Interviewer: The target is an SCP2 domain-containing protein: MGLNKSKDIKEMRKFDVDLEFGQQWEKHIDEMFSGAKTCEIKTERDKWASTGNICIEIESYGKPSGLTSTEAELWVHNLVKDGELCCSLVFNTDKLRAVMEDMKPYTVMGGDHKASKMHLVNIQKLLKQVGS

The starting antibody Fv is: VH: EVQLVESGGGLVQPGGSLRLSCAASGFTISDYFIHWVRQAPGKGLEWVGAIDPDAKLYNYADSVKGRFTISADTSKNTAYLQMNSLRAEDTAVYYCARDLSQEVPGYFGYWGQGTLVTVSS VL: DIQMTQSPSSLSASVGDRVTITCRASQVIDDYLAWYQQKPGKAPKLLIYAADTLQSGVPSRFSGSGSGTDFTLTISSLQPEDFATYYCQQYKYLGGTFGQGTKVEIK

Co-folded model of the target and the binder:
Amino acid sequence: MGLNKSKDIKEMRKFDVDLEFGQQWEKHIDEMFSGAKTCEIKTERDKWASTGNICIEIESYGKPSGLTSTEAELWVHNLVKDGELCCSLVFNTDKLRAVMEDMKPYTVMGGDHKASKMHLVNIQKLLKQVGS
Amino acid sequence: EVQLVESGGGLVQPGGSLRLSCAASGFTISDYFIHWVRQAPGKGLEWVGAIDPDAKLYNYADSVKGRFTISADTSKNTAYLQMNSLRAEDTAVYYCARDLSQEVPGYFGYWGQGTLVTVSS
Amino acid sequence: DIQMTQSPSSLSASVGDRVTITCRASQVIDDYLAWYQQKPGKAPKLLIYAADTLQSGVPSRFSGSGSGTDFTLTISSLQPEDFATYYCQQYKYLGGTFGQGTKVEIK
């Protein structure tokens, strides 16, 4: 299955490259757990390294999505910089959802179609809250 | 040496449109949220909206949603506020502002000097 | 929707006086509170953030305190350049809400 399919995808049109990039890291995490847990896997690129913040989607087109609607047991947030995976943040989804309700982080709109509502949350503050 | 300079204010009729500019120097606007804050004559401060041009993140105050649009031209290091369907209550000095730091958005370490928009018959 | 209520709306004071301005949030905002000074015809200037942290270049006679919902700005000994309008602002929640302002006038 593996890398041969990934290589074939890279010969596709330019607009498919960013999609394939995210998918390779998401597949790596899924294989690490051997499918023992269901995962919602997200990839954050570059900006987190200077801001210390990540975006967690909660609505799309005015309807629950992302963290709000996921049935996955784990939420995995890959932090990528300069094309390389720097680390993965792994959360219990129910705990992360509860922490977001407590913190009520700044809400922004964005996403590929500018229709996603997301929490902009500081990584250090999030980890401190979850670890307490 | 961080500077923000607003321009484009003036007199406009109700229902009209106006575009404000915020020229930035001393930093790259794609690295920060750029905010618009307004102040009606003799009144307090009201946040209008913000954009992070690089991350393509944005938000607006309820009072302006659907009428105002914030954009940026990173090649000119300039943000814009497009104001449509203007009302008398939109009369204000409009400031652009930048967060103090990249890490914690929402409070403003740097402000322009403002540009006056008057909406009157 | 969060509301910020400042007290008083205005005050008269003399040079050398201790001045206290309060700000109350309608919901818990922890320490996500900033104070600004604004002189007529000028843009606001950040004085304090995180409720009690003094911005670089701001004189030490300014101090902030409080957490949760109740906050205070104190000027320990008022100077001629401190006659201005002061605003609090919460920045925990969307958009950041300002108080209505407190005008500090010369007596």

Designer: All structures and binding effects here are computed, not measured, and may be mistaken.

Interviewer: The first design mutates H:Asp31 to Tyr, H:Tyr58 to Glu and H:Gln102 to His (numbered sequentially; H: is heavy, L: light, and target residues are unprefixed). H:Asp31 grazes Lys47, H:Tyr58 packs against Met109 and Lys114 and hydrogen-bonds to their backbones, and H:Gln102 rests on Thr51. Is the target predicted to be bound less tightly?

Designer: Yes, far less tightly, with no reliable pose. Losing the tyrosine's packing may contribute, though the mutations are not separated.

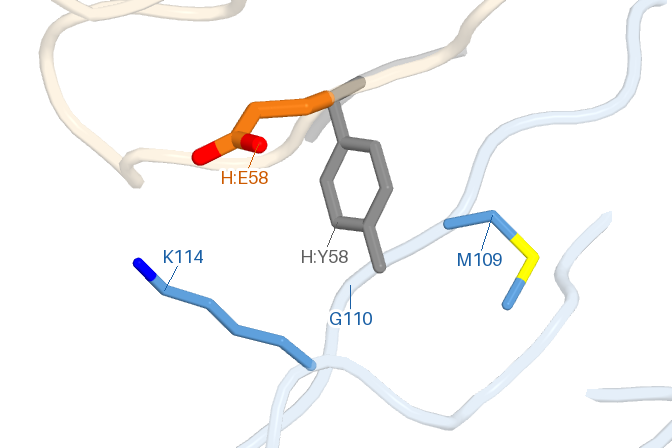
H:Tyr58 to Glu, overlaid on the baseline pose, with the old side chain gray, the new one orange, and target Met109, Gly110 and Lys114 blue. In every panel, a dashed line is a polar contact in that particular model; some don't hold up in repeat predictions, and the text doesn't count them.

Interviewer: Back at the start, take H:Leu57 to Gln, H:Tyr58 to Ala and L:Leu94 to Pro. Beside that tyrosine, H:Leu57 contacts Cys55 and Val108, while L:Leu94 meets Thr107. How does predicted binding look?

Designer: Poor; it deteriorates sharply, and no dependable complex emerges. The heavy-chain mutations probably strip hydrophobic packing from CDR-H2.

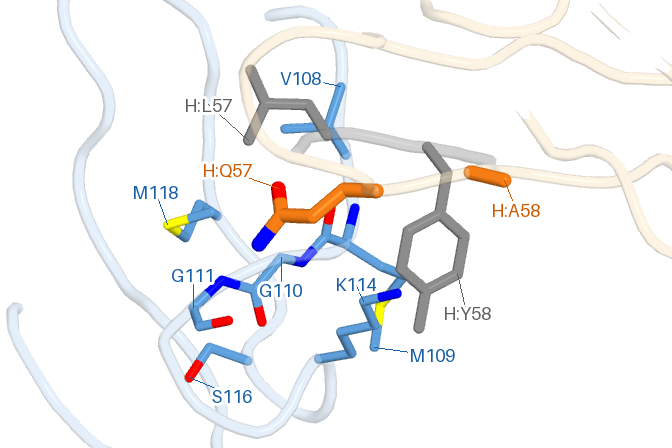
H:Leu57 to Gln and H:Tyr58 to Ala, overlaid on the baseline pose near target Val108, Met109 and Lys114.

Interviewer: Next come H:Tyr58 to Gln, H:Pro105 to Thr and L:Lys92 to Met. The proline brushes Asn53, Tyr106 and Leu120, and the lysine skims Met103 through Tyr106. Would this bind any differently from the baseline?

Designer: Yes, far more weakly in the prediction, with its placement uncertain. Glutamine can hydrogen-bond, but may be no substitute for a ring against Met109.

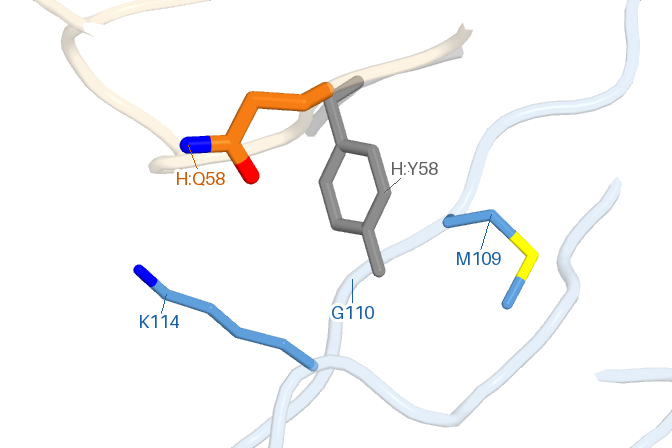
H:Tyr58 to Gln, overlaid on the baseline pose near target Met109, Gly110 and Lys114.

Interviewer: H:Asp54 forms a salt bridge with Lys47, and H:Asn59 hydrogen-bonds to the Thr107 backbone. Is binding expected to be better with H:Asp54 to Tyr, H:Asn59 to Tyr and H:Pro105 to Met?

Designer: No, much worse, without a convincing pose. Bulky rings plausibly disrupt those short polar links.

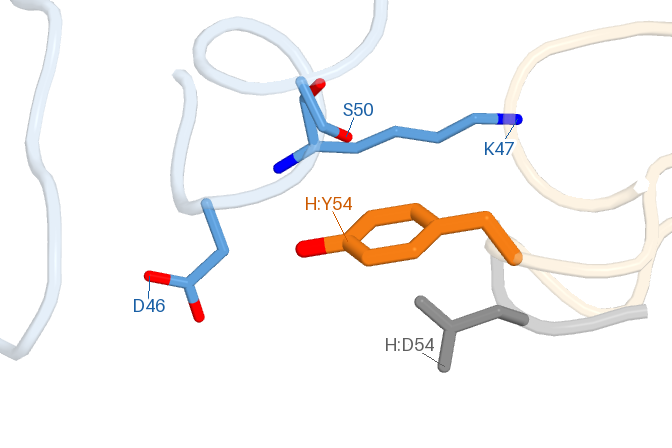
H:Asp54 to Tyr, with target Asp46, Lys47 and Ser50.

Interviewer: Give a verdict on H:Leu57 to Val and H:Tyr58 to Val, at the contacts around Val108 and Met109: tighter, looser or the same?

Designer: Far looser, as modelled, and the pose is unresolved. Valine is hydrophobic, so reach and shape probably matter too.

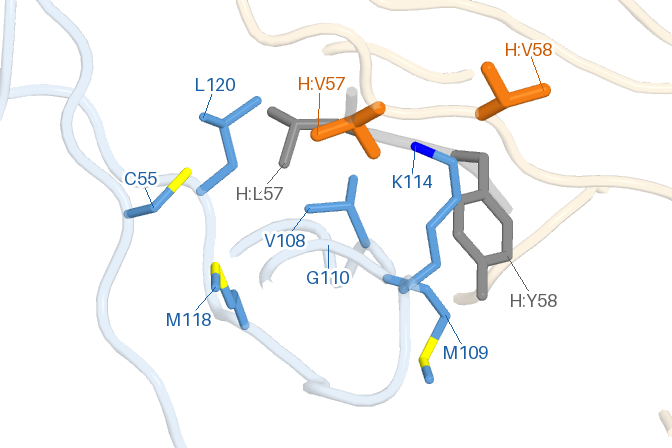
H:Leu57 to Val and H:Tyr58 to Val, with target Cys55, Val108, Met109 and Lys114.

Interviewer: H:Ser30 makes a backbone hydrogen bond to Lys47. In the model, do H:Ser30 to Asp, H:Asp31 to Ser and H:Pro105 to Gly tighten or loosen the complex?

Designer: They loosen it greatly, leaving no trustworthy contacts to explain why. Trading proline for glycine might make CDR-H3 too flexible.

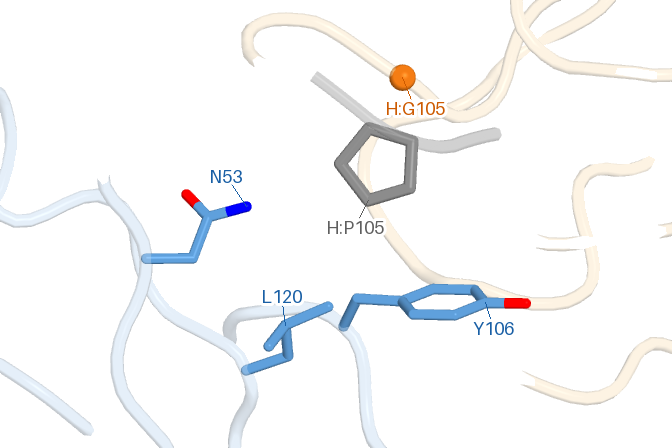
H:Pro105 to Gly, overlaid on the baseline pose near target Asn53, Tyr106 and Leu120.

Interviewer: Now H:Asp52 to Glu, H:Ala55 to Leu and L:Leu94 to Pro. The aspartate pairs with Lys47, the alanine hardly reaches it, and the leucine lies against Thr107. Will the modelled grip be less tight?

Designer: No, much tighter, and this becomes the baseline. H:Glu52 keeps the salt bridge, H:Leu55 packs against Lys47, and L:Pro94 contacts both Tyr106 and Thr107. L:Lys92 also gains a hydrogen bond to the Met103 backbone. The added packing probably helps, although no mutation can be credited alone.

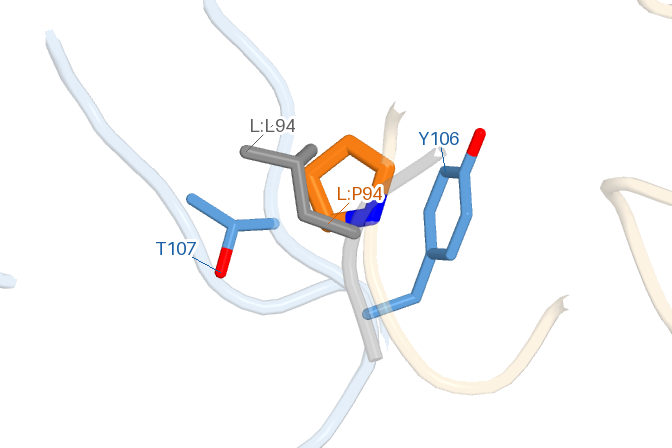
L:Leu94 to Pro, with target Tyr106 and Thr107.

Interviewer: On that baseline, consider H:Tyr58 to Phe, against Met109 and Lys114, with H:Glu103 to Ser. The glutamate leans on Thr51, and its backbone hydrogen-bonds to Asn53. How does that look?

Designer: Promising: predicted binding improves, and both mutations carry forward. H:Phe58 loses the hydrogen bond to Lys114 but keeps its packing and the Met109 backbone bond, and adds Gly110. H:Ser103 still holds Asn53. This suggests the ring at H:58 matters more than its hydroxyl.

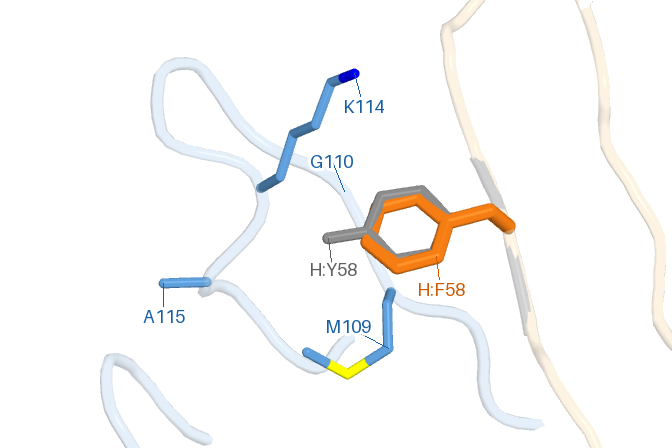
H:Tyr58 to Phe, with target Met109, Gly110 and Lys114.

Interviewer: H:Glu52 to Gln alters a salt-bridge partner of Lys47, and L:Pro94 to Thr alters the contact with Tyr106 and Thr107. Would binding differ from the baseline?

Designer: Yes, it is predicted to be weaker. H:Gln52 makes no steady contact, and H:Ser30 loses its bond to Lys47. L:Thr94 touches Tyr106 and hydrogen-bonds to the Thr107 backbone. Losing the charge at H:52 is a plausible cause, even though H:Asp31 picks up a salt bridge to Lys47.

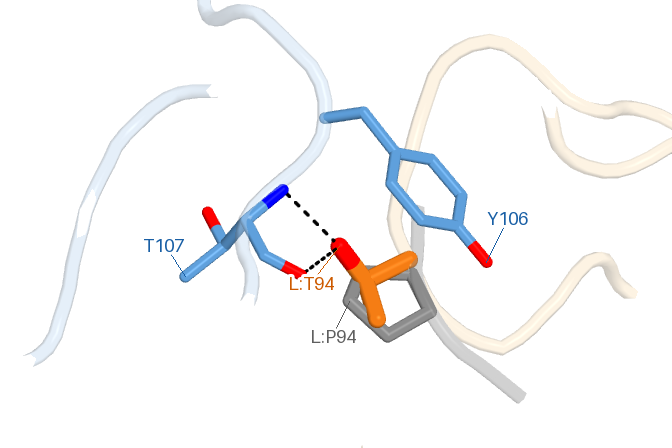
L:Pro94 to Thr, with target Tyr106 and Thr107.

Interviewer: H:Phe33 covers Val108 and Leu120, H:Asp54 pairs with Lys47, and H:Ser103 bonds to Asn53. Is binding better with H:Phe33 to Leu, H:Asp54 to Ser and H:Ser103 to Ile?

Designer: No, computed binding is much worse, with no credible pose. Giving up aromatic packing and a salt bridge together may be too costly.

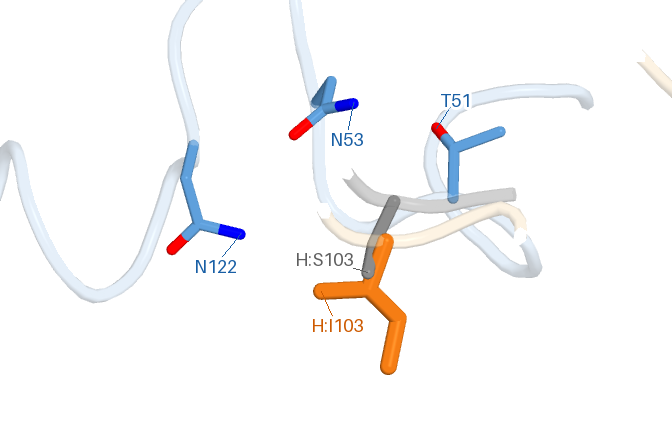
H:Ser103 to Ile, overlaid on the baseline pose near target Thr51, Asn53 and Asn122.

Interviewer: Take H:Tyr107 to Gln, L:Tyr93 to Phe and L:Gly96 to Leu. L:Tyr93 grazes Lys104 and Tyr106, and the others have no lasting target contact. Tighter, looser or the same?

Designer: Tighter, by prediction, making this the baseline. L:Leu96 now packs against Tyr106, L:Phe93 only brushes it, and H:Gln102 gains a hydrogen bond to Ser50. H:Gln107 makes no steady contact. Leucine may fill space that glycine left empty, though its effect is not isolated.

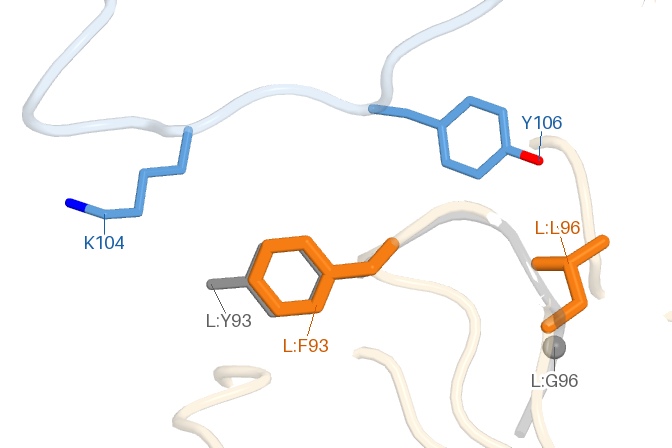
L:Tyr93 to Phe and L:Gly96 to Leu, with target Lys104 and Tyr106.

Interviewer: H:Ser30 to Trp changes a residue bonded to Lys47, and H:Leu57 to Ser changes the one against Cys55 and Val108. Does the modelled complex tighten or loosen?

Designer: It loosens markedly, and no pose is convincing. Serine probably leaves that hydrophobic patch uncovered, and tryptophan may add crowding.

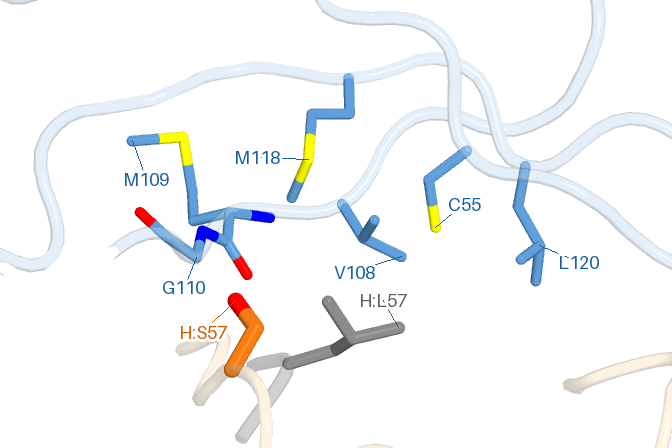
H:Leu57 to Ser, overlaid on the baseline pose near target Cys55 and Val108.

Interviewer: H:Ser103 now hydrogen-bonds with the Thr51 backbone as well as Asn53, and L:Pro94 sits against Tyr106 and Thr107. Will the target be held less tightly after H:Ser103 to Thr and L:Pro94 to Leu?

Designer: Yes, far less tightly in the model. H:Thr103 preserves the hydrogen bonds, but L:Leu94 scarcely reaches its partners. H:Phe58 loses Gly110, H:Gln102 loses Ser50, and L:Lys92 loses its bond to Met103. Proline may hold CDR-L3 in a shape that seats the wider interface.

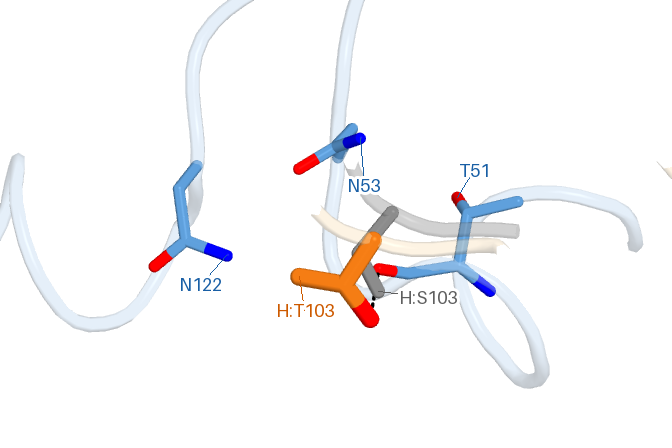
H:Ser103 to Thr, with target Thr51, Asn53 and Asn122.

Interviewer: H:Leu55 lies against Lys47, H:Leu57 against Cys55 and Val108, and H:Pro105 now against Tyr106 and Leu120. How do H:Leu55 to Asp, H:Leu57 to Glu and H:Pro105 to Val look?

Designer: Poor; predicted binding falls steeply, without a reliable pose. Carboxylates are probably bad replacements for hydrophobic packing, and losing the proline may compound that.

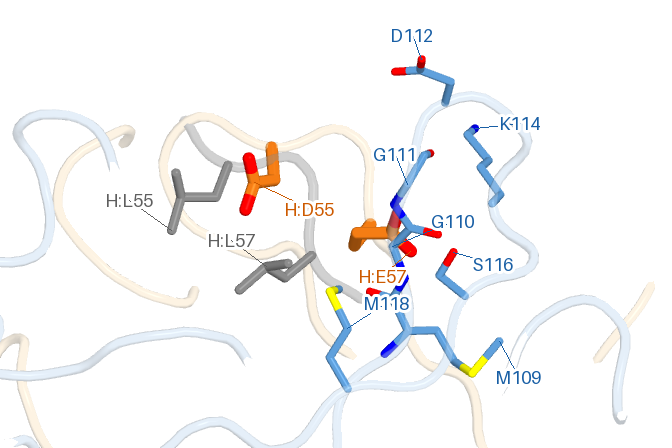
H:Leu57 to Glu and H:Leu55 to Asp, overlaid on the baseline pose near target Met109, Asp112 and Lys114.

Interviewer: Which design comes out best overall?

Designer: The one carrying H:Asp52 to Glu, H:Ala55 to Leu, H:Tyr58 to Phe, H:Glu103 to Ser, H:Tyr107 to Gln, L:Tyr93 to Phe, L:Leu94 to Pro and L:Gly96 to Leu. It is predicted to bind far better than the start, with a confidently modelled interface.

Its sequence is: VH: EVQLVESGGGLVQPGGSLRLSCAASGFTISDYFIHWVRQAPGKGLEWVGAIEPDLKLFNYADSVKGRFTISADTSKNTAYLQMNSLRAEDTAVYYCARDLSQSVPGQFGYWGQGTLVTVSS VL: DIQMTQSPSSLSASVGDRVTITCRASQVIDDYLAWYQQKPGKAPKLLIYAADTLQSGVPSRFSGSGSGTDFTLTISSLQPEDFATYYCQQYKFPGLTFGQGTKVEIK

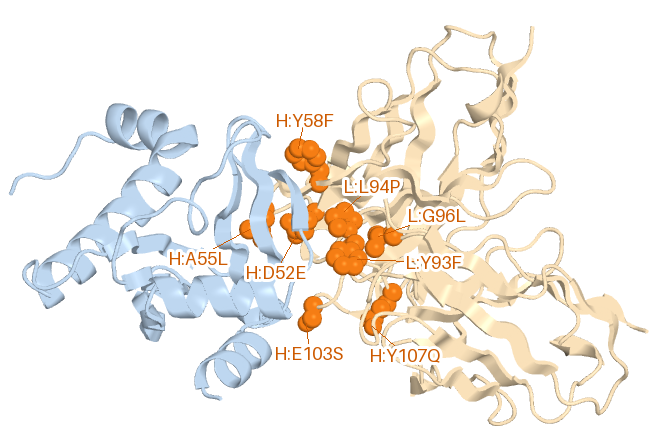
The final complex, with the target pale blue, the binder pale orange, and side chains that differ from the start as orange spheres.

Interviewer: What does this target want from a binder?

Designer: The predictions favor surrounding Lys47 with acids at H:52 and H:54 and leucine at H:55. They favor covering the strand residues Cys55, Val108, Met109 and Leu120 with aromatic rings at H:33 and H:58 and leucine at H:57. Around Tyr106, they prefer prolines at H:105 and L:94 and leucine at L:96. Polar H:Asn59, H:Gln102, H:Ser103, L:Tyr32 and L:Lys92 supply hydrogen bonds.

Because the mutations come in groups, these preferences are inferences. Still, the predictions argue against removing the ring at H:58, making H:57 shorter or polar, neutralizing the acids at H:52 and H:54, or replacing either proline.